Designing a minibinder against acyl carrier protein

A serine at the start of a helix marks the site on our target, the acyl carrier protein from Rhodospirillales. In this family, that serine bears the phosphopantetheine arm that holds growing acyl chains.

Target sequence: MAFRASIKQFLVEEFMPDVSMGQIEDDFDLIANGVIDSLGLLKVIAWLESRHELSIDVMDMVPENFSSVGAINAYLNRAKQLTAA

Starting binder, 94 residues: PKRLKDMTKEERREARRERKRRLKEIVGDNEELDRKFDEAEEMLEAIIEGGRSEALKELFEIALEDIVEKAEEGTKEAVIEDFEELIEIAKAQQ

In silico complex, binder last:
């Protein structure tokens, strides 16, 4: 879906201002590489809930869902499919 | 450690007092830091009372704890900036 560009733009603006969107690989682990800590994850979750009108479940707060652009994009597609259907 | 949702109001007050005590031990007395800490804690309480998602409530409290823990490795200015960012996130949720 078309969320990758939006996710990359958010990440550049908040965490990696010296990097271009095109340099962020979908599978780059943002948590393991220290780009996102707990405050950073809060910013991501708050942005996702606000931007996409979601209520993220505590059970979904696992690294697999938010550790990369690809993971965040996949989570958004699943979450929006459930609410849109 | 106990989940935020399983804590009584009194348990949350005790956790807040403990965080403030730890912060003062690490960085000492600082009027601006005290104000930002108190403001961040008031925002956490507003989020808890305001019916926001459980994920946001838990992560907000985790971020507060991590700021206090990281204070040993940072400057007072860095700690204040982290609290300011947390407060801004909370304000955007209101």
């Amino acid at each position: 879906m078309a969320f990758r560009a939006s996710i990359k733009q958010f990440l550049v603006e908040e965490f990696m201002p010296d990097v271009s969107m095109g340099q962020i690989e979908d599978d780059f682990d943002l948590i393991a590489n220290g780009v996102i800590d707990s405050l950073g994850l809060l910013k991501v979750i708050a942005w996702l809930e606000s931007r996409h009108e979601l209520s993220i479940d505590v059970m979904d707060m696992v690294p697999e869902n938010f550790s990369s652009v690809g993971a965040i994009n996949a989570y958004l597609n699943r979450a929006k499919q459930l609410t849109a259907a | 450690p106990k989940r935020l949702k399983d804590m009584t109001k009194e348990e949350r007050r005790e956790a807040r007092r403990e965080r403030k005590r730890r912060l003062k031990e690490i960085v000492g007395d600082n009027e601006e830091l005290d104000r930002k800490f108190d403001e961040a804690e008031e925002m956490l309480e507003a989020i808890i009372e305001g019916g926001r998602s459980e994920a946001l409530k838990e992560l907000f409290e985790i971020a507060l704890e991590d700021i206090v823990e990281k204070a040993e490795e940072g400057t007072k200015e860095a700690v204040i900036e982290d609290f300011e960012e947390l407060i801004e996130i909370a304000k955007a949720q209101q």

On the target, the serine is Ser38, and beside it lies a hydrophobic patch that includes Leu39, Leu42, Ile45, Ala46, Val58 and Met61, bordered by the charged Asp37, Lys43 and Glu49. The binder meets it mainly with helices 3 and 4.

All structures and outcomes here are computed predictions, and nothing is measured in the lab. Each mutant carries edits to the binder and is compared with the baseline, the best design so far.

1. Glu18Arg + Gln93Ala changes a helix 1 glutamate with no lasting target contact and a helix 4 glutamine that grazes target Ala46. Predicted binding is unchanged. Neither new residue engages the target, which suggests that these positions contribute little in the starting design.

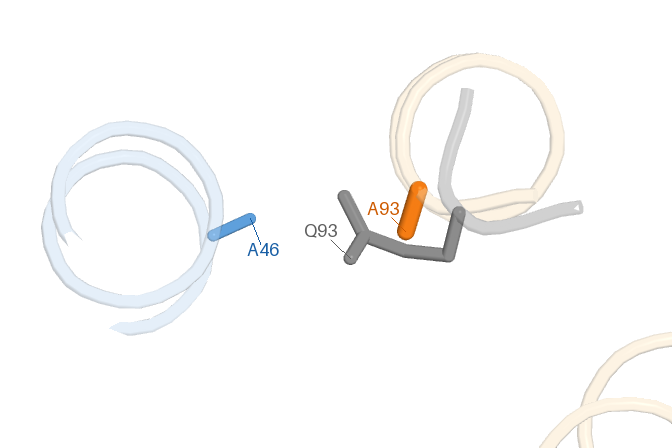
Gln93Ala near target Ala46, with the old side chain in gray, the new one in orange and the target in blue. Throughout, dashed lines are the polar contacts of just the one model drawn; the text goes by what most predictions agree on, which may be fewer bonds.

2. In Asp66Gln + Ile89Phe, the original aspartate hydrogen-bonds to target Ser38 and the isoleucine rests on target Leu42 and Lys43. The mutant scores level with the baseline. Gln66 keeps the hydrogen bond, so a charge seems unnecessary there. Phe89 also reaches target Ala46, but binder Ala63 and Leu86 leave target Leu39, perhaps cancelling any benefit.

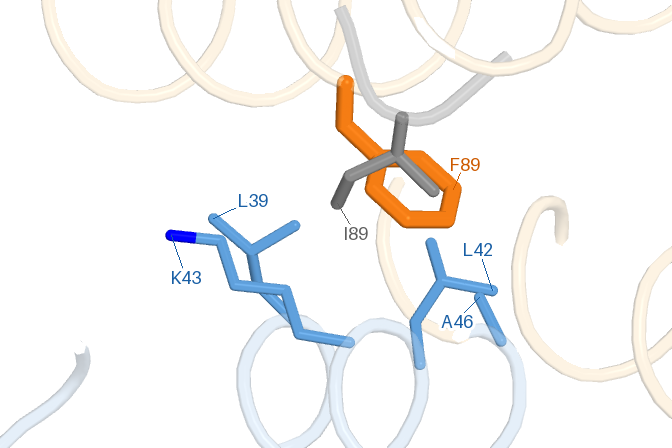
Ile89Phe with target Leu39, Leu42, Lys43 and Ala46.

3. Ser53Ala + Glu85Gly replaces a loop serine hydrogen-bonded to target Glu49 and a helix 4 glutamate that touches target Leu39 and forms a salt bridge with target Lys43. The predicted loss is large. The binder can no longer be placed reliably on the target. Alanine lacks the bonding hydroxyl and glycine tends to loosen helices, so either edit could be responsible.

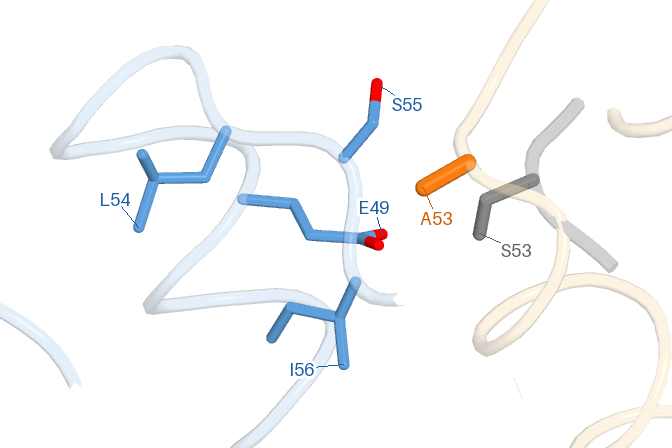
Ser53Ala with target Glu49, Leu54, Ser55 and Ile56.

4. Asp82Met + Glu85Asp alters helix 4, where Asp82 brushes target Leu39 and Glu85 lies against target Leu39 and Lys43, near the like-charged target Glu14. Predicted binding is reduced. Met82 remains marginal, while Asp85 keeps the leucine contact but loses the lysine. That loss may matter, as may aspartate's poor fit to helices, though the methionine's effect cannot be separated.

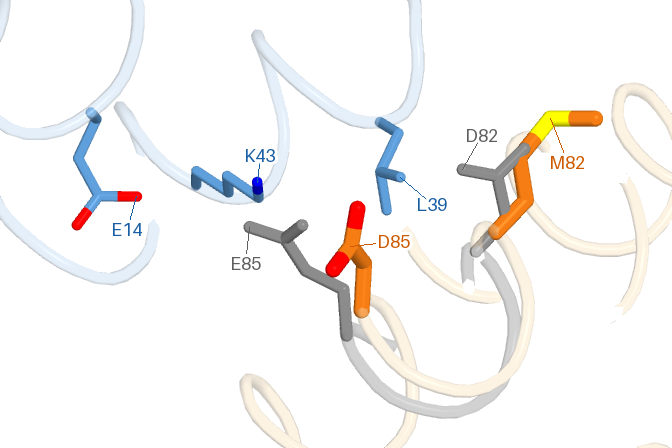
Glu85Asp and Asp82Met with target Glu14, Leu39 and Lys43.

5. Leu56Ile + Glu58Gln + Phe60Leu lies in helix 3. Leu56 sits on target Leu42 and Ala46, Glu58 skims target Val58, and Phe60 covers target Leu42. The combination is predicted to be harmless, but no better. Ile56 adds target Ile45, Gln58 settles against target Val58 and Met61, and Leu60 holds the phenylalanine's contact. Binder Ala55 and Glu85 lose some packing, which may offset these additions.

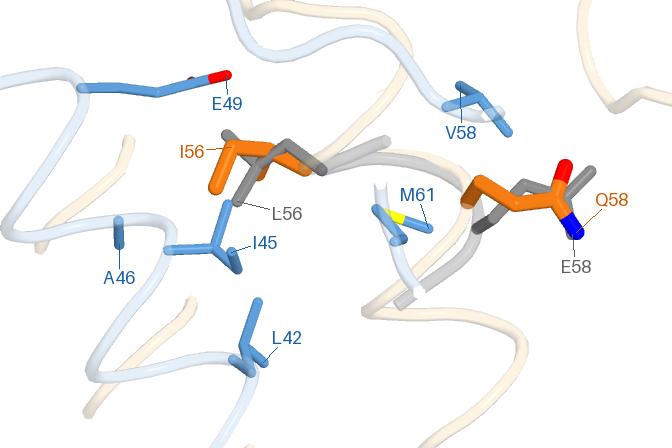
Leu56Ile and Glu58Gln with target Leu42, Ile45, Ala46, Val58 and Met61.

6. Glu85Pro + Leu86Phe changes neighbours that both touch target Leu39, with the glutamate also pairing with target Lys43. This mutant scores far below the baseline. No dependable binding arrangement emerges. Proline lacks the backbone NH that a helix needs and probably distorts helix 4, although the larger phenylalanine could also interfere.

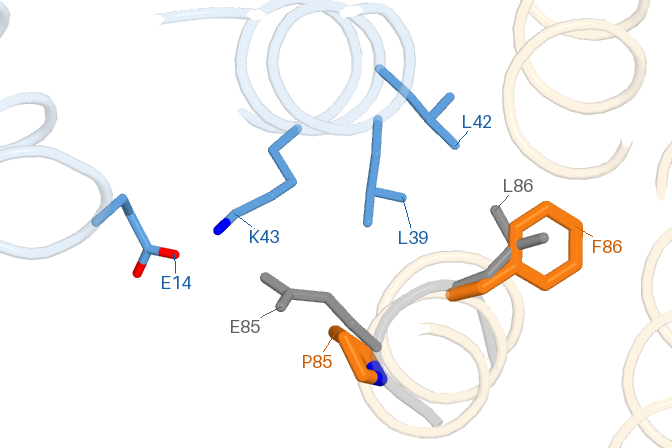
Glu85Pro and Leu86Phe, laid onto the earlier design's pose, with target Glu14, Leu39, Leu42 and Lys43.

7. Gly51Pro + Leu59Ala replaces a loop glycine that has no steady partner and a helix 3 leucine that contacts target Leu41, Leu42, Ile45 and Met61. Predicted binding is improved, and both edits enter the baseline. Ala59 touches only target Leu42, while binder Glu58 gains target Met61. A smaller side chain may let the helix seat more comfortably, and proline may stiffen the loop. A design can thus improve while giving up a heavily packed residue.

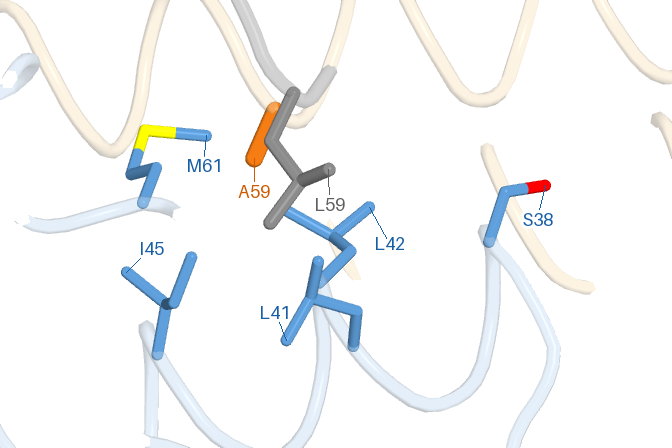
Leu59Ala with target Leu41, Leu42, Ile45 and Met61.

8. Leu56Lys + Leu86Ile exchanges leucines that now rest on target Ala46 and Leu39, respectively. The result is a large predicted loss. Yet Lys56 adds a salt bridge to target Glu49 and Ile86 adds target Leu42, so the contacts do not explain it. Possible costs are partly burying a charge beside the hydrophobic patch and putting a beta-branched residue at position 86.

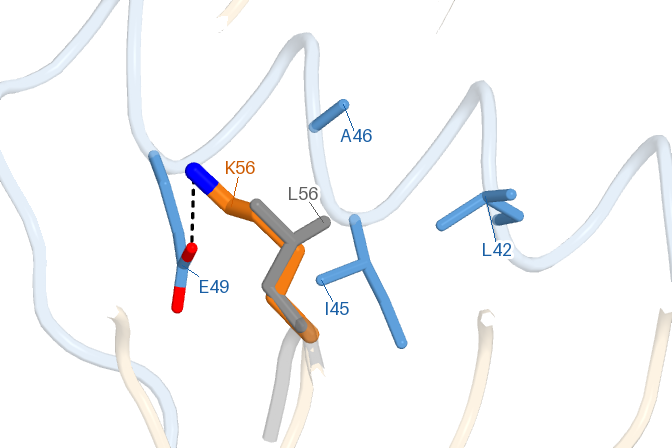
Leu56Lys with target Leu42, Ile45, Ala46 and Glu49.

9. Leu33Ala + Leu56Ile involves a helix 2 leucine outside the interface and the leucine on target Ala46. Predicted binding stays about the same. Ile56 again adds target Ile45, and as in mutant 5, the extra hydrophobic contact appears to bring little.

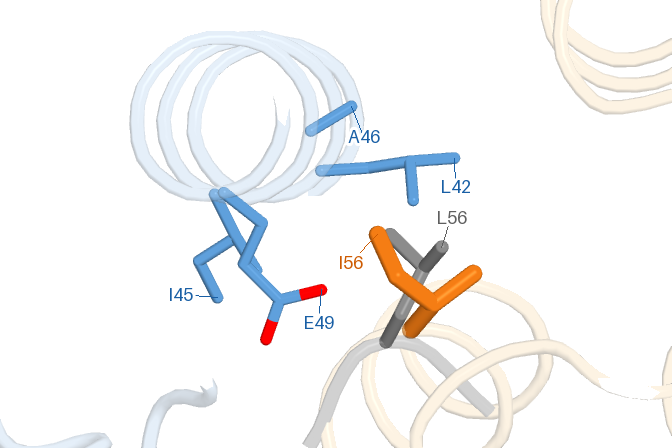
Leu56Ile with target Leu42, Ile45, Ala46 and Glu49.

10. In Arg3Met + Glu58Asp, the original arginine leans on target Val58 and the glutamate on target Met61. There is no predicted gain or loss. Met3 keeps the valine contact, presumably because it needs only a nonpolar stretch of side chain. The shorter Asp58 merely brushes target Val58, suggesting that the contact with target Met61 is dispensable.

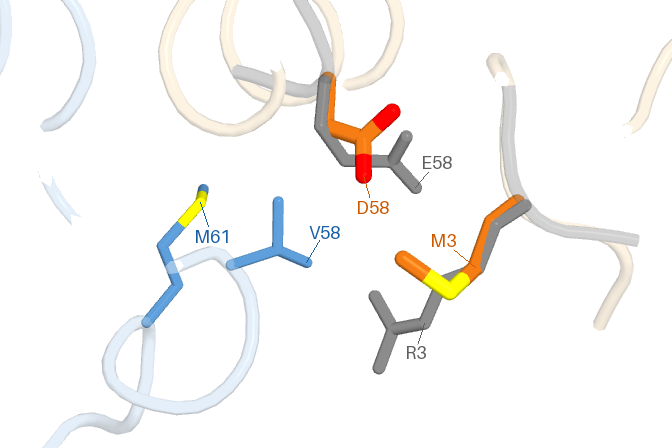
Arg3Met and Glu58Asp with target Val58 and Met61.

11. Ala59Leu + Asp82Ile changes the alanine on target Leu42 and the aspartate at the fringe of target Leu39. The pair is predicted to be harmful. Leu59 recovers its earlier contacts and Ile82 stays peripheral, but binder Glu58 leaves target Met61 and binder Lys70 loses its salt bridge to target Asp37. Together with mutant 7, this points to a preference for a small residue at 59, though neither mutant isolates it.

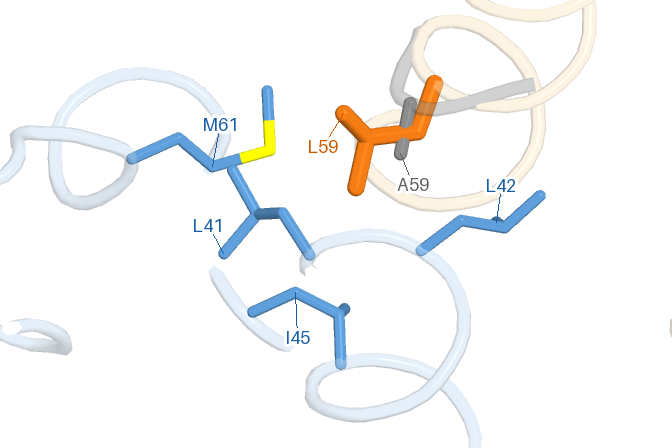
Ala59Leu with target Leu41, Leu42, Ile45 and Met61.

12. Glu54Asp + Glu85Met + Ile89Val replaces a glutamate grazing target Val58, the glutamate paired with target Lys43, and the isoleucine on target Leu42 and Lys43. The mutant scores about even with the baseline. Asp54 remains marginal, and Met85 and Val89 take up target Leu39 as binder Ala63 and Leu86 release it. The salt bridges from binder positions 70 and 85 both disappear, so neither looks essential.

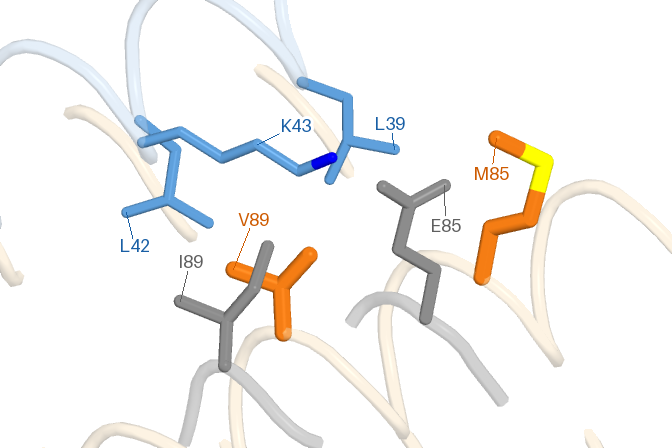
Ile89Val and Glu85Met with target Leu39, Leu42 and Lys43.

13. Glu58Val + Phe60Arg edits the residues lying against target Met61 and Leu42, respectively. Predicted binding is reduced. Val58 contacts target Val58 and Met61, but Arg60 hardly reaches target Leu42. Since leucine is tolerated at 60 in mutant 5, the likely cause is the exchange of hydrophobic cover for a charged group.

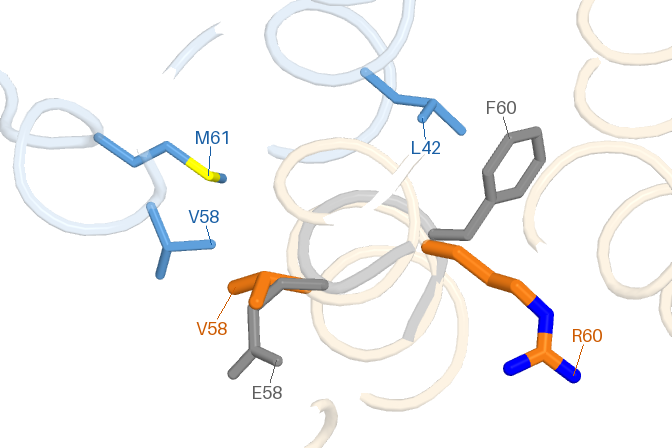
Glu58Val and Phe60Arg with target Leu42, Val58 and Met61.

14. Lys2Pro + Leu56Asn + Ile89Ala changes a loop lysine with no lasting target contact, the leucine on target Ala46, and the isoleucine on target Leu42 and Lys43. This mutant scores above the baseline and replaces it. Asn56 only skims target Leu42, Ile45, Ala46 and Glu49, Ala89 keeps target Lys43, and binder Gln93 settles on target Ala46. Several other contacts vanish, so the gain has no clear explanation, although less bulk may let the end of helix 4 approach.

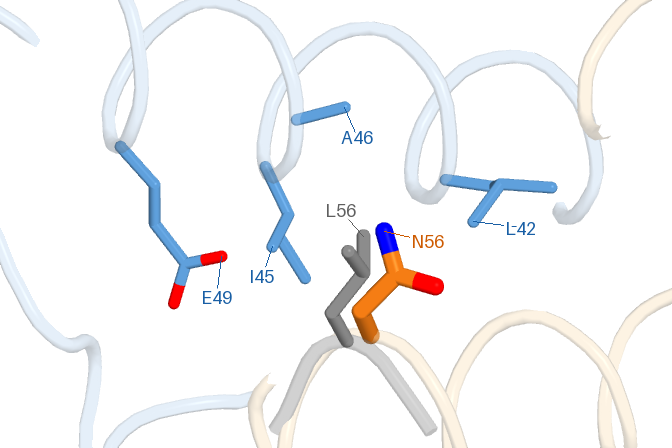
Leu56Asn with target Leu42, Ile45, Ala46 and Glu49.

15. Ala55Gly + Glu85Met replaces the alanine against target Ile56 and the glutamate now resting on target Leu39. Predicted binding is sharply reduced. Met85 keeps its contact, while Gly55 trades packing for a backbone hydrogen bond to target Ile56, which binder Ser53 also bonds to. Methionine is tolerated in mutant 12, so suspicion falls on glycine, which removes a methyl group and may fray the start of helix 3.

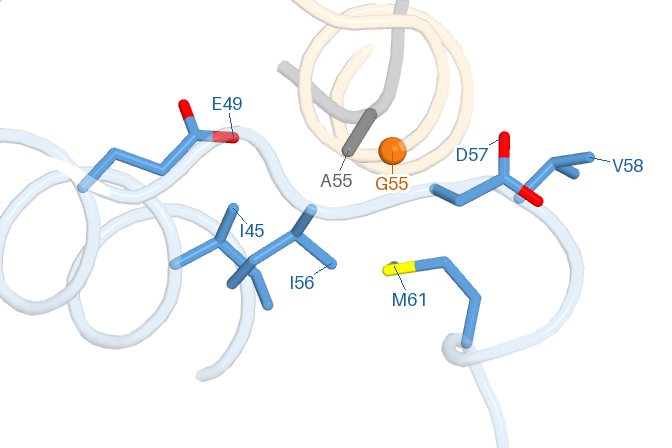
Ala55Gly with target Ile45, Glu49, Ile56, Val58 and Met61.

16. Glu85Ala + Ala89Val alters the helix 4 residues touching target Leu39 and Lys43, respectively. The pair is predicted to be helpful and is carried forward. Ala85 has little contact, but Val89 spans target Leu39, Leu42 and Lys43, and binder Gln93 gains a hydrogen bond to the backbone of target Leu42. Valine plausibly fills the space beside the leucines while alanine supports the helix.

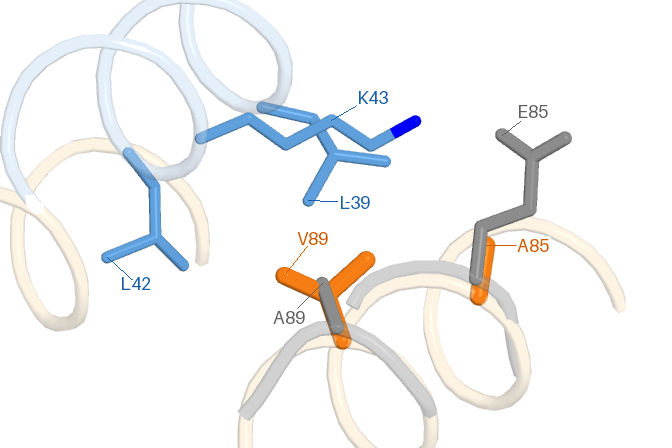
Ala89Val and Glu85Ala with target Leu39, Leu42 and Lys43.

17. Ile48Val + Asn56Ile changes a helix 2 residue with no steady target partner and the asparagine lightly touching target Leu42, Ile45, Ala46 and Glu49. A predicted loss follows. Ile56 presses on target Leu42, Ile45 and Ala46, but binder Gln93 loses its hydrogen bond and packing with target Leu42, and binder Glu58 leaves target Val58. Firmer packing at 56 may come at the expense of the fit elsewhere.

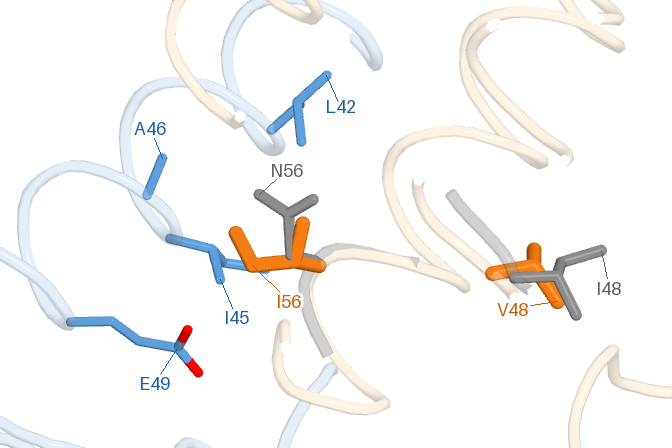
Asn56Ile and Ile48Val with target Leu42, Ile45, Ala46 and Glu49.

The best design is mutant 16, which differs from the start by Lys2Pro + Gly51Pro + Leu56Asn + Leu59Ala + Glu85Ala + Ile89Val. Its predicted binding is greatly improved over the start, and its interface is modelled with confidence.

Final sequence: PPRLKDMTKEERREARRERKRRLKEIVGDNEELDRKFDEAEEMLEAIIEGPRSEANKEAFEIALEDIVEKAEEGTKEAVIEDFEALIEVAKAQQ

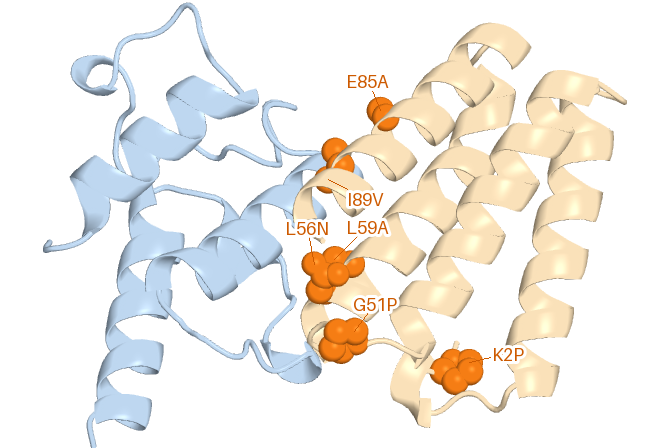
The final complex, with the target in pale blue, the binder in pale orange and the side chains that differ from the start as orange spheres.

What does this target want from a binder? Because the edits come in groups, single-position preferences remain inferences. The predictions favor hydrophobic cover for target Leu39 and Leu42, supplied by binder Phe60, Leu86 and Val89, with small alanines at 55 and 59 against target Ile56 and Leu42. At binder position 56 they favor a modest, neutral asparagine. Around this centre, binder Ser53 hydrogen-bonds to target Glu49, binder Asp66 to target Ser38, and binder Gln93 to the backbone of target Leu42, while the more tolerant binder positions 3 and 58 cover target Val58.

Binder position 85 appears to need a helix-friendly residue more than a salt bridge, so the predictions favor alanine over glycine, proline or aspartate. They also argue against glycine at 55, positive charge at 56 or 60, and bulk at 59, and give no support to hydrophobic residues at 82. Overall, they favor sound helices with compact side chains over simply adding contacts.